# Fitting a nanobody to a DUF1667 domain-containing protein

The starting nanobody lay across a helix and the adjoining strand of its target, a DUF1667 domain-containing protein from Bacillota. All structures and binding effects described here were predicted by computation, not measured in a laboratory.

Target sequence: MTELTCIVCPIGCRLRVTRELDGLKVTGNECRRGEEYAKDEVTAPKRIVTAVVKVDEGERMLPVKTAQAIPKEIIFLAMEEIKEIIVAPPVTSGQVIKENLAGTGVALVATKHCK

Starting binder: QVQLVETGGGLVQPGGSLRLSCTASGFTFVVFAMNWVRQAPGKGLEWLSGIDSYSGRTYYADSVKGRFTISRDNAKNTLYLQMNSLQPDDTAVYFCAKASLYVSGSGITRQIMTYWGQGTQVTVSS

Predicted structure:
Amino acid sequence: MTELTCIVCPIGCRLRVTRELDGLKVTGNECRRGEEYAKDEVTAPKRIVTAVVKVDEGERMLPVKTAQAIPKEIIFLAMEEIKEIIVAPPVTSGQVIKENLAGTGVALVATKHCK
Amino acid sequence: QVQLVETGGGLVQPGGSLRLSCTASGFTFVVFAMNWVRQAPGKGLEWLSGIDSYSGRTYYADSVKGRFTISRDNAKNTLYLQMNSLQPDDTAVYFCAKASLYVSGSGITRQIMTYWGQGTQVTVSS
């Protein structure tokens, strides 16, 4: 059994997901979107990834994030890729650092300016 | 620990073909761009070909374009170089290299080759 909070609307329903012989059962949802969200979250969860990349040859780090959520099961791949990225100033907030991170089609972008 | 092991080199006649393999271990192969580089006797390193992560785009130096084909098998952690129409000028030690991404402030990206194999000798002579 998995419990989670629905984030698809302001109500924030507390959802319960149980695995049964014929599939997933969802309770606590007030709308169909909440049921779909709960089933997707249990079967194909996604997350925005936040991390840092190295700046040049110094010890500075630049914060980055994925532009969209990526599948949870590939986050370790994304982190392996990110840890070997090096950026050189200047970098502007929102700048694309890497396209197609971990094969997802999702960009990795800077979240801060770096001179 | 990162290891890259090149195999498939040898002696071949002009006009012949060879297929080089590079078996990778110690890192998540699929997420990194991979490259082939060679060093002819008494010369510096020459970049030959690259392939982006996953099954991405391929790139070739003008000197090998049309004759060499880079490919990767991500399930086997193996990089390949098919070399056709070999000539004596292709005699060299061939290295497989793993790249890291370097991004400039203008958004221009380039690769820094951070790990290399020990190389495999290719000799083209009659």

Numbering runs sequentially along each chain and follows no antibody scheme. In CDR1, binder T28, V31 and F32 covered the acidic target helix at L77, E80, E81 and E84. In CDR2, Y54 met the target loop at A102 and G103. In CDR3, K98 formed a salt bridge with target E84, while the backbone of L101, V103 and G105 hydrogen-bonded to the target strand at I86 and A88.

Each variant was compared with the baseline, the best design up to that point.

## 1. T28F, L101W, V103W

The mutations T28F, L101W and V103W left the ranking essentially unchanged and were not kept. Binder F28 reached target F76 and L77, W101 added a backbone hydrogen bond to target E84, and W103 spread onto target V91, Q95 and I97. The large rings were accommodated, but the extra contact brought no net benefit.

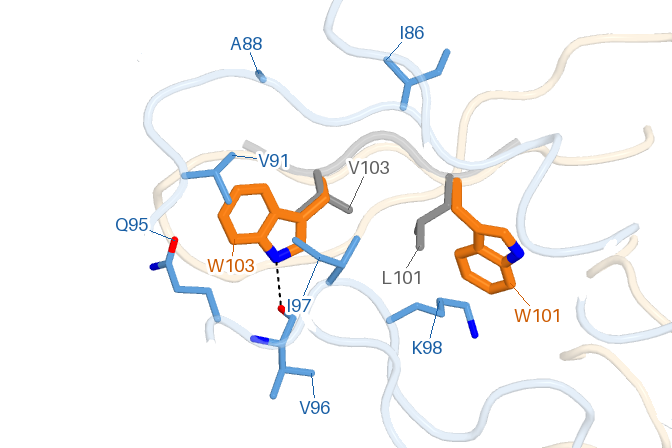
V103W and L101W near target I86, Q95, I97 and K98, with old side chains gray, new ones orange and target residues blue. The close-ups each come from a single predicted structure, whose polar contacts are dashed; a bond that most other predictions lack is treated as absent in the text.

## 2. F32T, Y54F, S100K

With F32T, Y54F and S100K, the design ranked far better and became the baseline. Binder T32 gave up most of the former ring's helix contact, and F54, lacking a hydroxyl, lost the hydrogen bond to target A102 but still rested against it. Binder K100 likewise lay against target E84 without serine's hydrogen bond. Binder S53 gained a hydrogen bond to target E81, and binder L101 a backbone bond to E84. Positive charge beside the acidic helix may have helped, though no mutation was isolated.

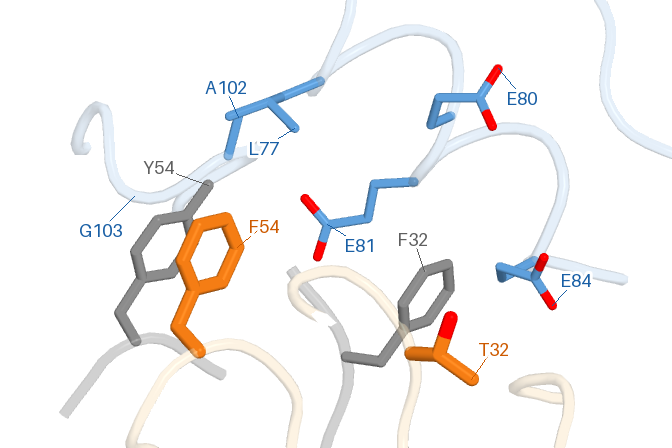
Y54F and F32T with target E81, E84, A102 and G103.

## 3. T28D, G107D

The T28D and G107D variant ranked far worse. Binder T28 had hydrogen-bonded to target E80, whereas aspartate put a negative charge beside that glutamate, probably repelling it. Binder D107 made no lasting contact, and binder S104 lost its backbone hydrogen bond to target Q95.

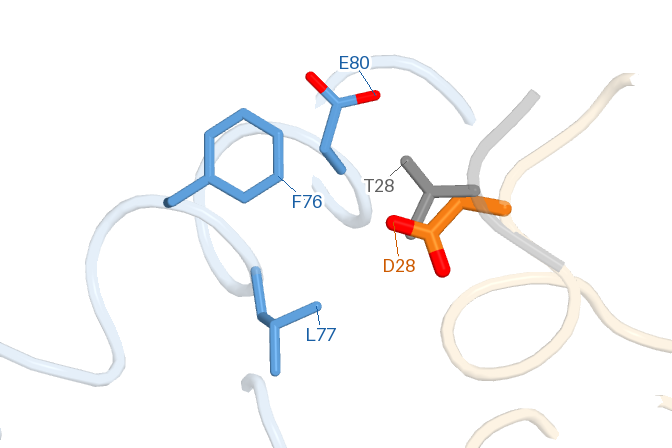
T28D beside target F76, L77 and E80.

## 4. D52E, S106G

Together, D52E and S106G ranked better and were carried forward. Neither acid at binder position 52 held a steady contact, and G106 only grazed target Q95. Binder L101 regained its original packing against target I85. Glycine's flexibility may have let CDR3 settle, but the contacts explained little.

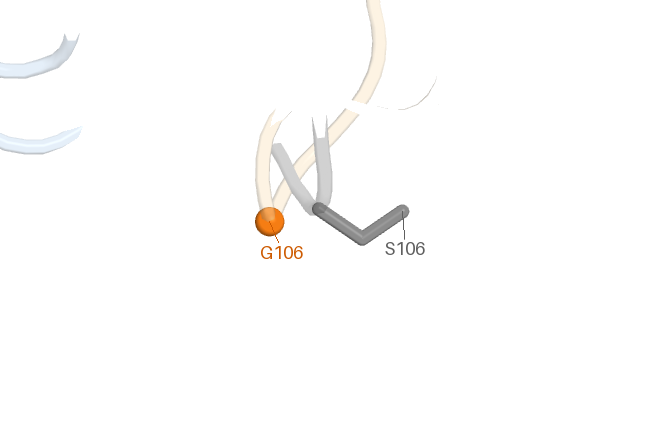
S106G, with no target residue near enough to draw.

## 5. V31I, L101N

Combining V31I with L101N gave a far worse ranking. Binder I31 touched the same helix residues as valine. Binder N101, however, lost leucine's packing against target I85 and K98 and its backbone bonds to target E84 and I86. A polar amide probably could not replace the hydrocarbon that seated this stretch of backbone.

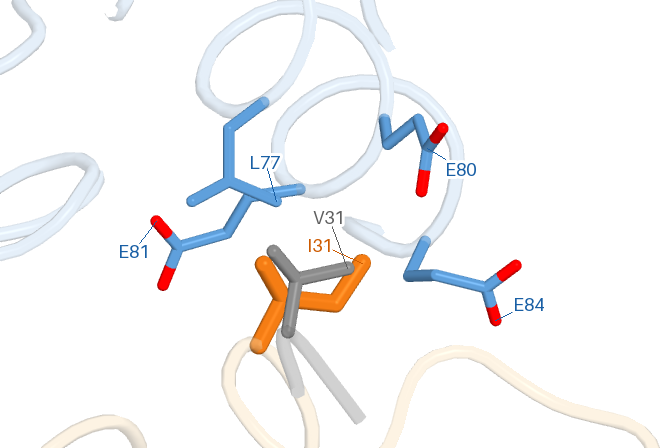
V31I among target L77, E80, E81 and E84.

## 6. V31M, S53K

V31M paired with S53K ranked far worse. Binder V31 had nestled against the helix, and S53 had hydrogen-bonded to target E81. Longer side chains may have crowded the site, but the variant could not be placed reliably, leaving its contacts unknown.

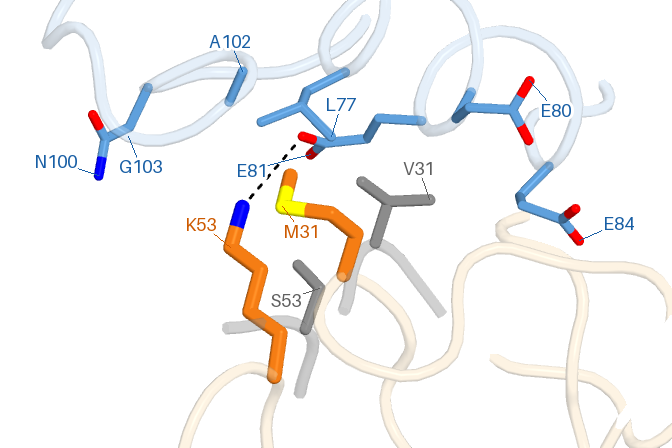
V31M and S53K with target L77, E80, E81 and A102.

## 7. V31I, V103L

The design ranked far worse with V31I and V103L. Binder L103 retained the backbone pairing but lost valine's contact with target I97. As in variant 5, binder T28 and K100 stopped packing against target E80 and E84, respectively. This repetition suggested that the shared I31 shifted the binder on the helix, although it was never tested alone.

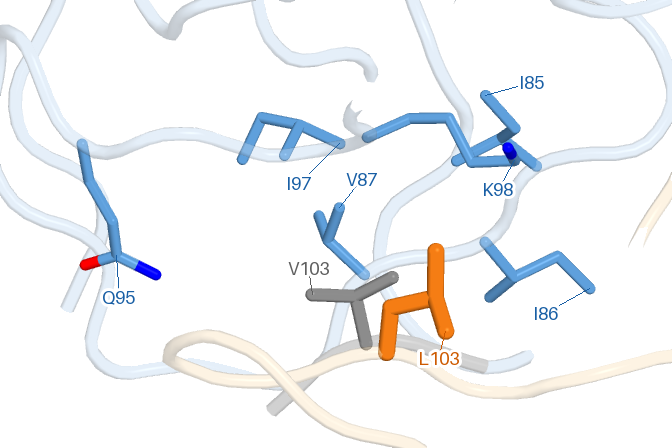
V103L near target I86, V87 and I97.

## 8. F54Y, L101W, G105L

Introducing F54Y, L101W and G105L made the ranking far worse. Binder Y54 hydrogen-bonded to target E81, while binder S53 ceased to. W101 kept its backbone bonds but lost the packing on target I85 and K98, and L105 only skimmed the target. Since W101 had been tolerated in variant 1, its effect may have depended on the surrounding sequence.

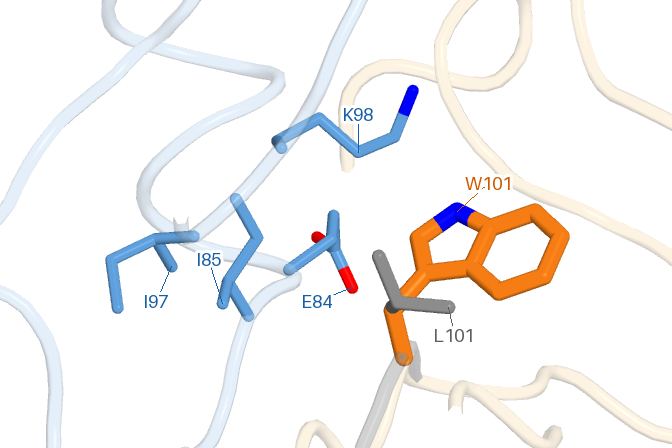
L101W with target E84, I85, I97 and K98.

## 9. F54T, K100R, S104L

The variant carrying F54T, K100R and S104L ranked far worse. Binder R100 lost lysine's packing on target E84 and approached target K54, a potentially repulsive pairing. T54 still met the target loop, but hydrogen bonds from binder positions 53, 102 and 104 to target E81, D56 and Q95 disappeared.

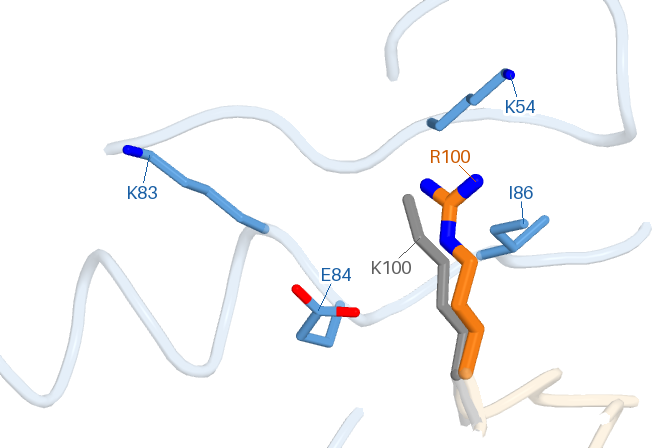
K100R among target K54, K83, E84 and I86.

## 10. V31Y, Y102W, G107P

A far worse ranking followed V31Y, Y102W and G107P. No dependable arrangement of the complex emerged, so the cause remained uncertain. Tryptophan lacked the hydroxyl suited to binder Y102's hydrogen bond with target D56, while Y31 may have crowded the helix and P107 restricted CDR3.

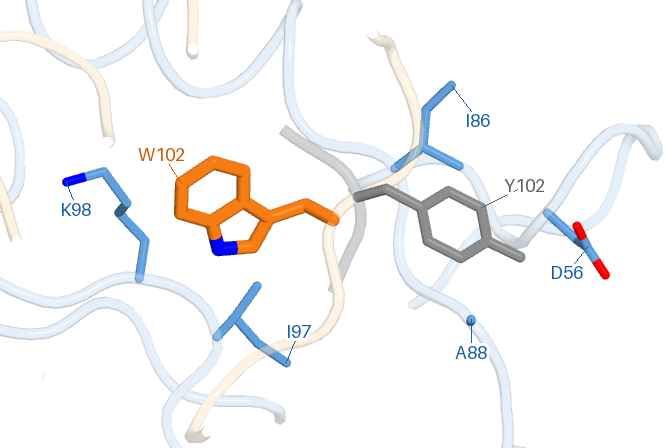
Y102W near target D56, I86 and A88.

## 11. K100R, V103E, S104F

K100R, V103E and S104F together ranked far worse, and the binder's placement was unresolved. In the baseline, these positions had engaged target E84, I86, A88, Q95 and I97. Putting a charge where binder V103 had met the nonpolar I97 was one plausible cost.

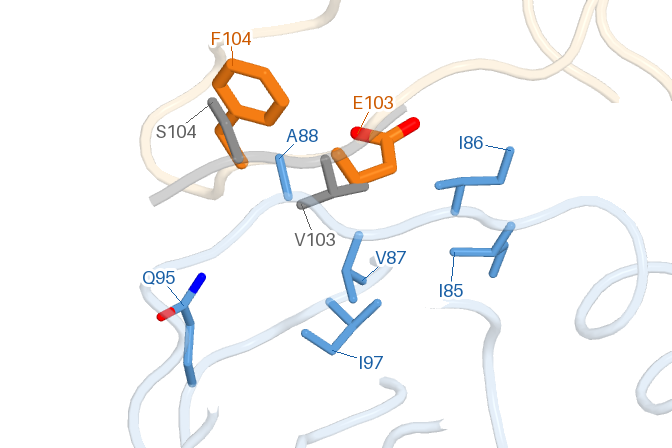
V103E and S104F with target I86, A88, Q95 and I97.

## 12. V30M, K98R, G107A

With V30M, K98R and G107A, the variant ranked far worse. Binder M30 made fuller contact with target L77, and R98 preserved the salt bridge to target E84. Yet binder L101 lost its packing on target I85 and K98, and binder S104 its bond to target Q95. Conserving the charge apparently did not ensure that CDR3 stayed seated.

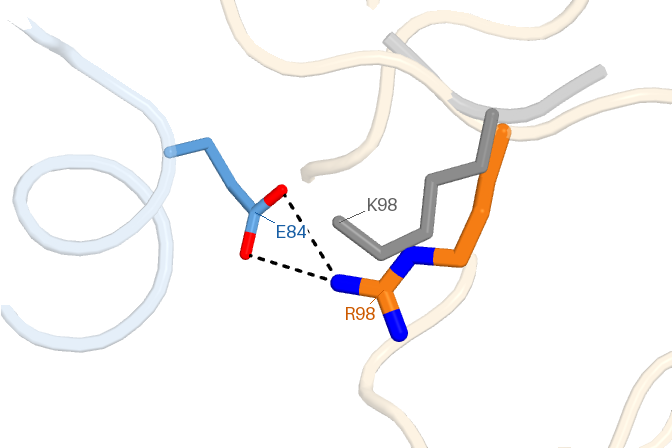
Binder K98R beside target E84.

## 13. T32Q, L101V, Y102T

The combination of T32Q, L101V and Y102T ranked far worse. Binder Q32 gained packing against target E84, but V101 lost leucine's side-chain contacts and its backbone bond to E84. Binder T102 kept target A88 while losing target D56 and I86. The shorter, beta-branched residues probably lacked the necessary reach.

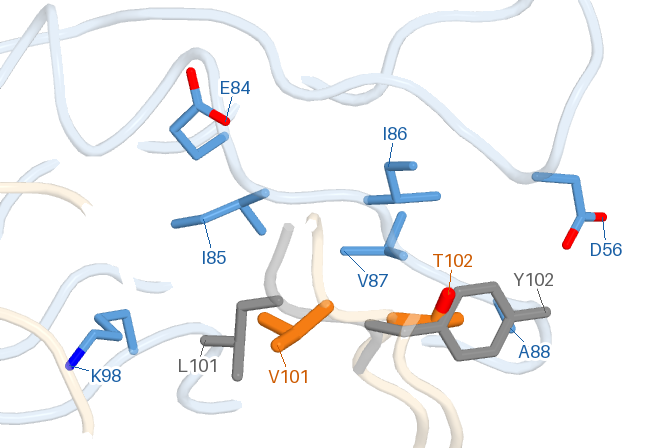
L101V and Y102T with target D56, I85, I86, A88 and K98.

## 14. A99S, T109S, M113L

The A99S, T109S and M113L variant ranked better and replaced the baseline. Binder S99, like alanine, merely brushed target E84, and positions 109 and 113 had no persistent target contact before or after. The contacts did not explain the gain, which may have arisen within CDR3 itself.

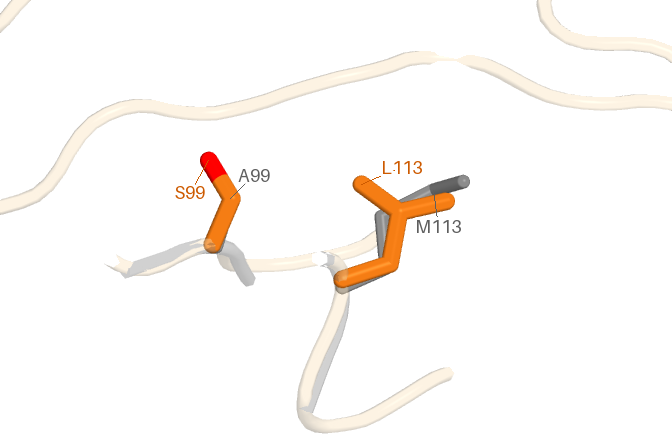
A99S and M113L, with no target residue near enough to draw.

## 15. L101Y, S104D, G105D

L101Y, S104D and G105D produced a far worse ranking. Binder Y101 reproduced leucine's contacts, but D104 lost the backbone bond to target Q95, and D105 touched the target only lightly. Binder Y102 also lost its bond to target D56. The aspartates, neither of which gained a charged partner, seemed the likelier cause.

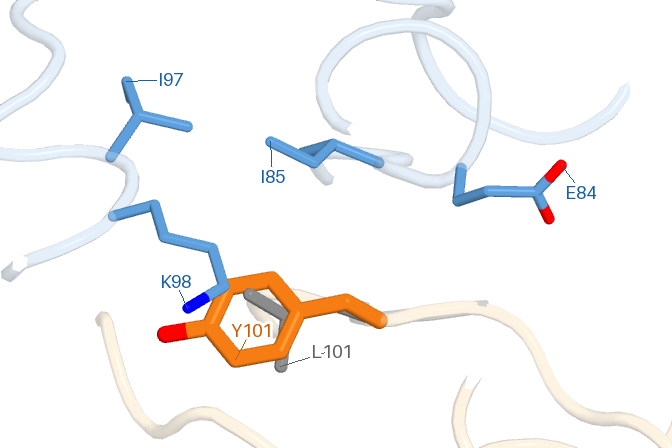
L101Y near target E84, I85, I97 and K98.

## 16. T28I, S99D, Y102T

After T28I, S99D and Y102T, the design ranked far worse. Binder I28 reached target F76 but could not keep threonine's hydrogen bond to target E80. D99 found no steady partner, and T102 lost target D56 and scarcely met target I86 and A88. As in variant 13, threonine appeared a poor substitute for tyrosine.

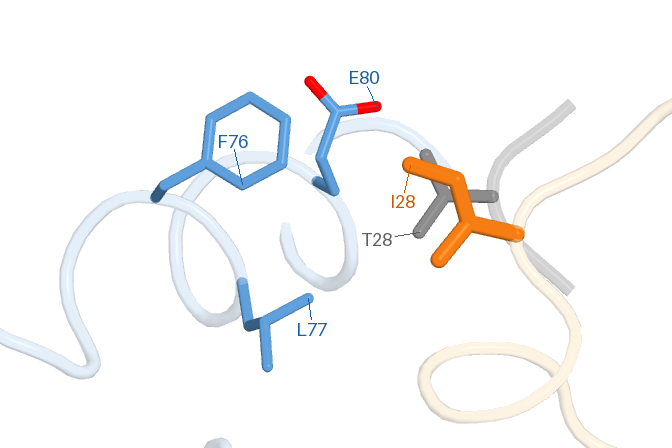
T28I beside target F76, L77 and E80.

## 17. F54Y, G106S

The reversions F54Y and G106S ranked worse. Binder Y54 again took over from S53 as hydrogen-bond partner to target E81. Binder S106 lost glycine's light touch on target Q95, and binder L101 lost target I85. A regained backbone bond between binder G105 and target A88 evidently did not compensate.

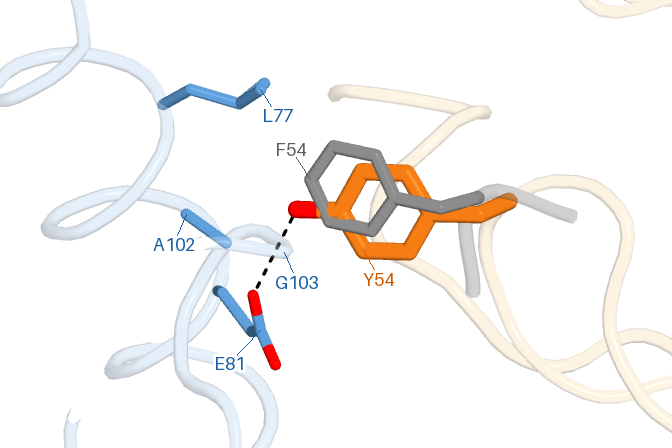
F54Y with target L77, E81, A102 and G103.

## 18. Y102N, V103F

Y102N with V103F ranked far worse and yielded no trustworthy model of the complex. Asparagine removed the ring that had lain against target D56, I86 and A88. Phenylalanine may also have disturbed the strand pairing, although variant 1 had accommodated a larger ring at binder position 103.

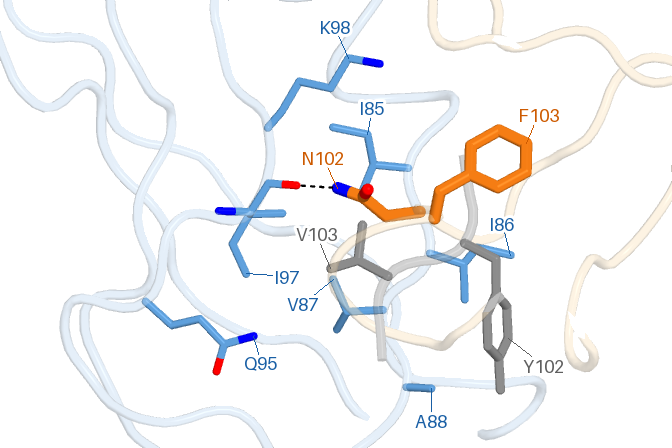
Y102N and V103F near target I86, V87, A88 and I97.

## The resulting design

Variant 14 was the best overall, ranking far better than the start with a confidently predicted interface. It carried F32T, D52E, Y54F, A99S, S100K, S106G, T109S and M113L.

Final binder: QVQLVETGGGLVQPGGSLRLSCTASGFTFVVTAMNWVRQAPGKGLEWLSGIESFSGRTYYADSVKGRFTISRDNAKNTLYLQMNSLQPDDTAVYFCAKSKLYVSGGGISRQILTYWGQGTQVTVSS

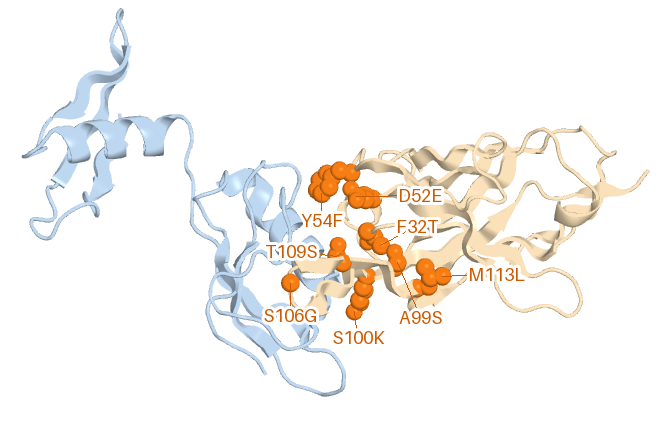
The whole final complex, with the target pale blue, the binder pale orange and side chains changed from the start as orange spheres.

## What the target wants from a binder

Along the acidic helix, the predictions favored compact or complementary binder residues: hydroxyls at 28 and 53 for target E80 and E81, valine at 31, and lysines at 98 and 100 beside target E84. Phenylalanine was preferred at binder 54, against target A102; every replacement coincided with loss of the S53 hydrogen bond.

Along the strand, they favored backbone pairing through binder positions 101 and 103, supported by leucine at 101 against target I85 and K98, tyrosine at 102 reaching target D56, and valine at 103 against target I97. Small, uncharged residues suited binder positions 104 to 107.

The predictions disfavored variants that placed like charges together, enlarged binder position 31, shortened 101 or 102, or added acids to CDR3. Because mutations always came in groups, these preferences remained inferences about individual positions.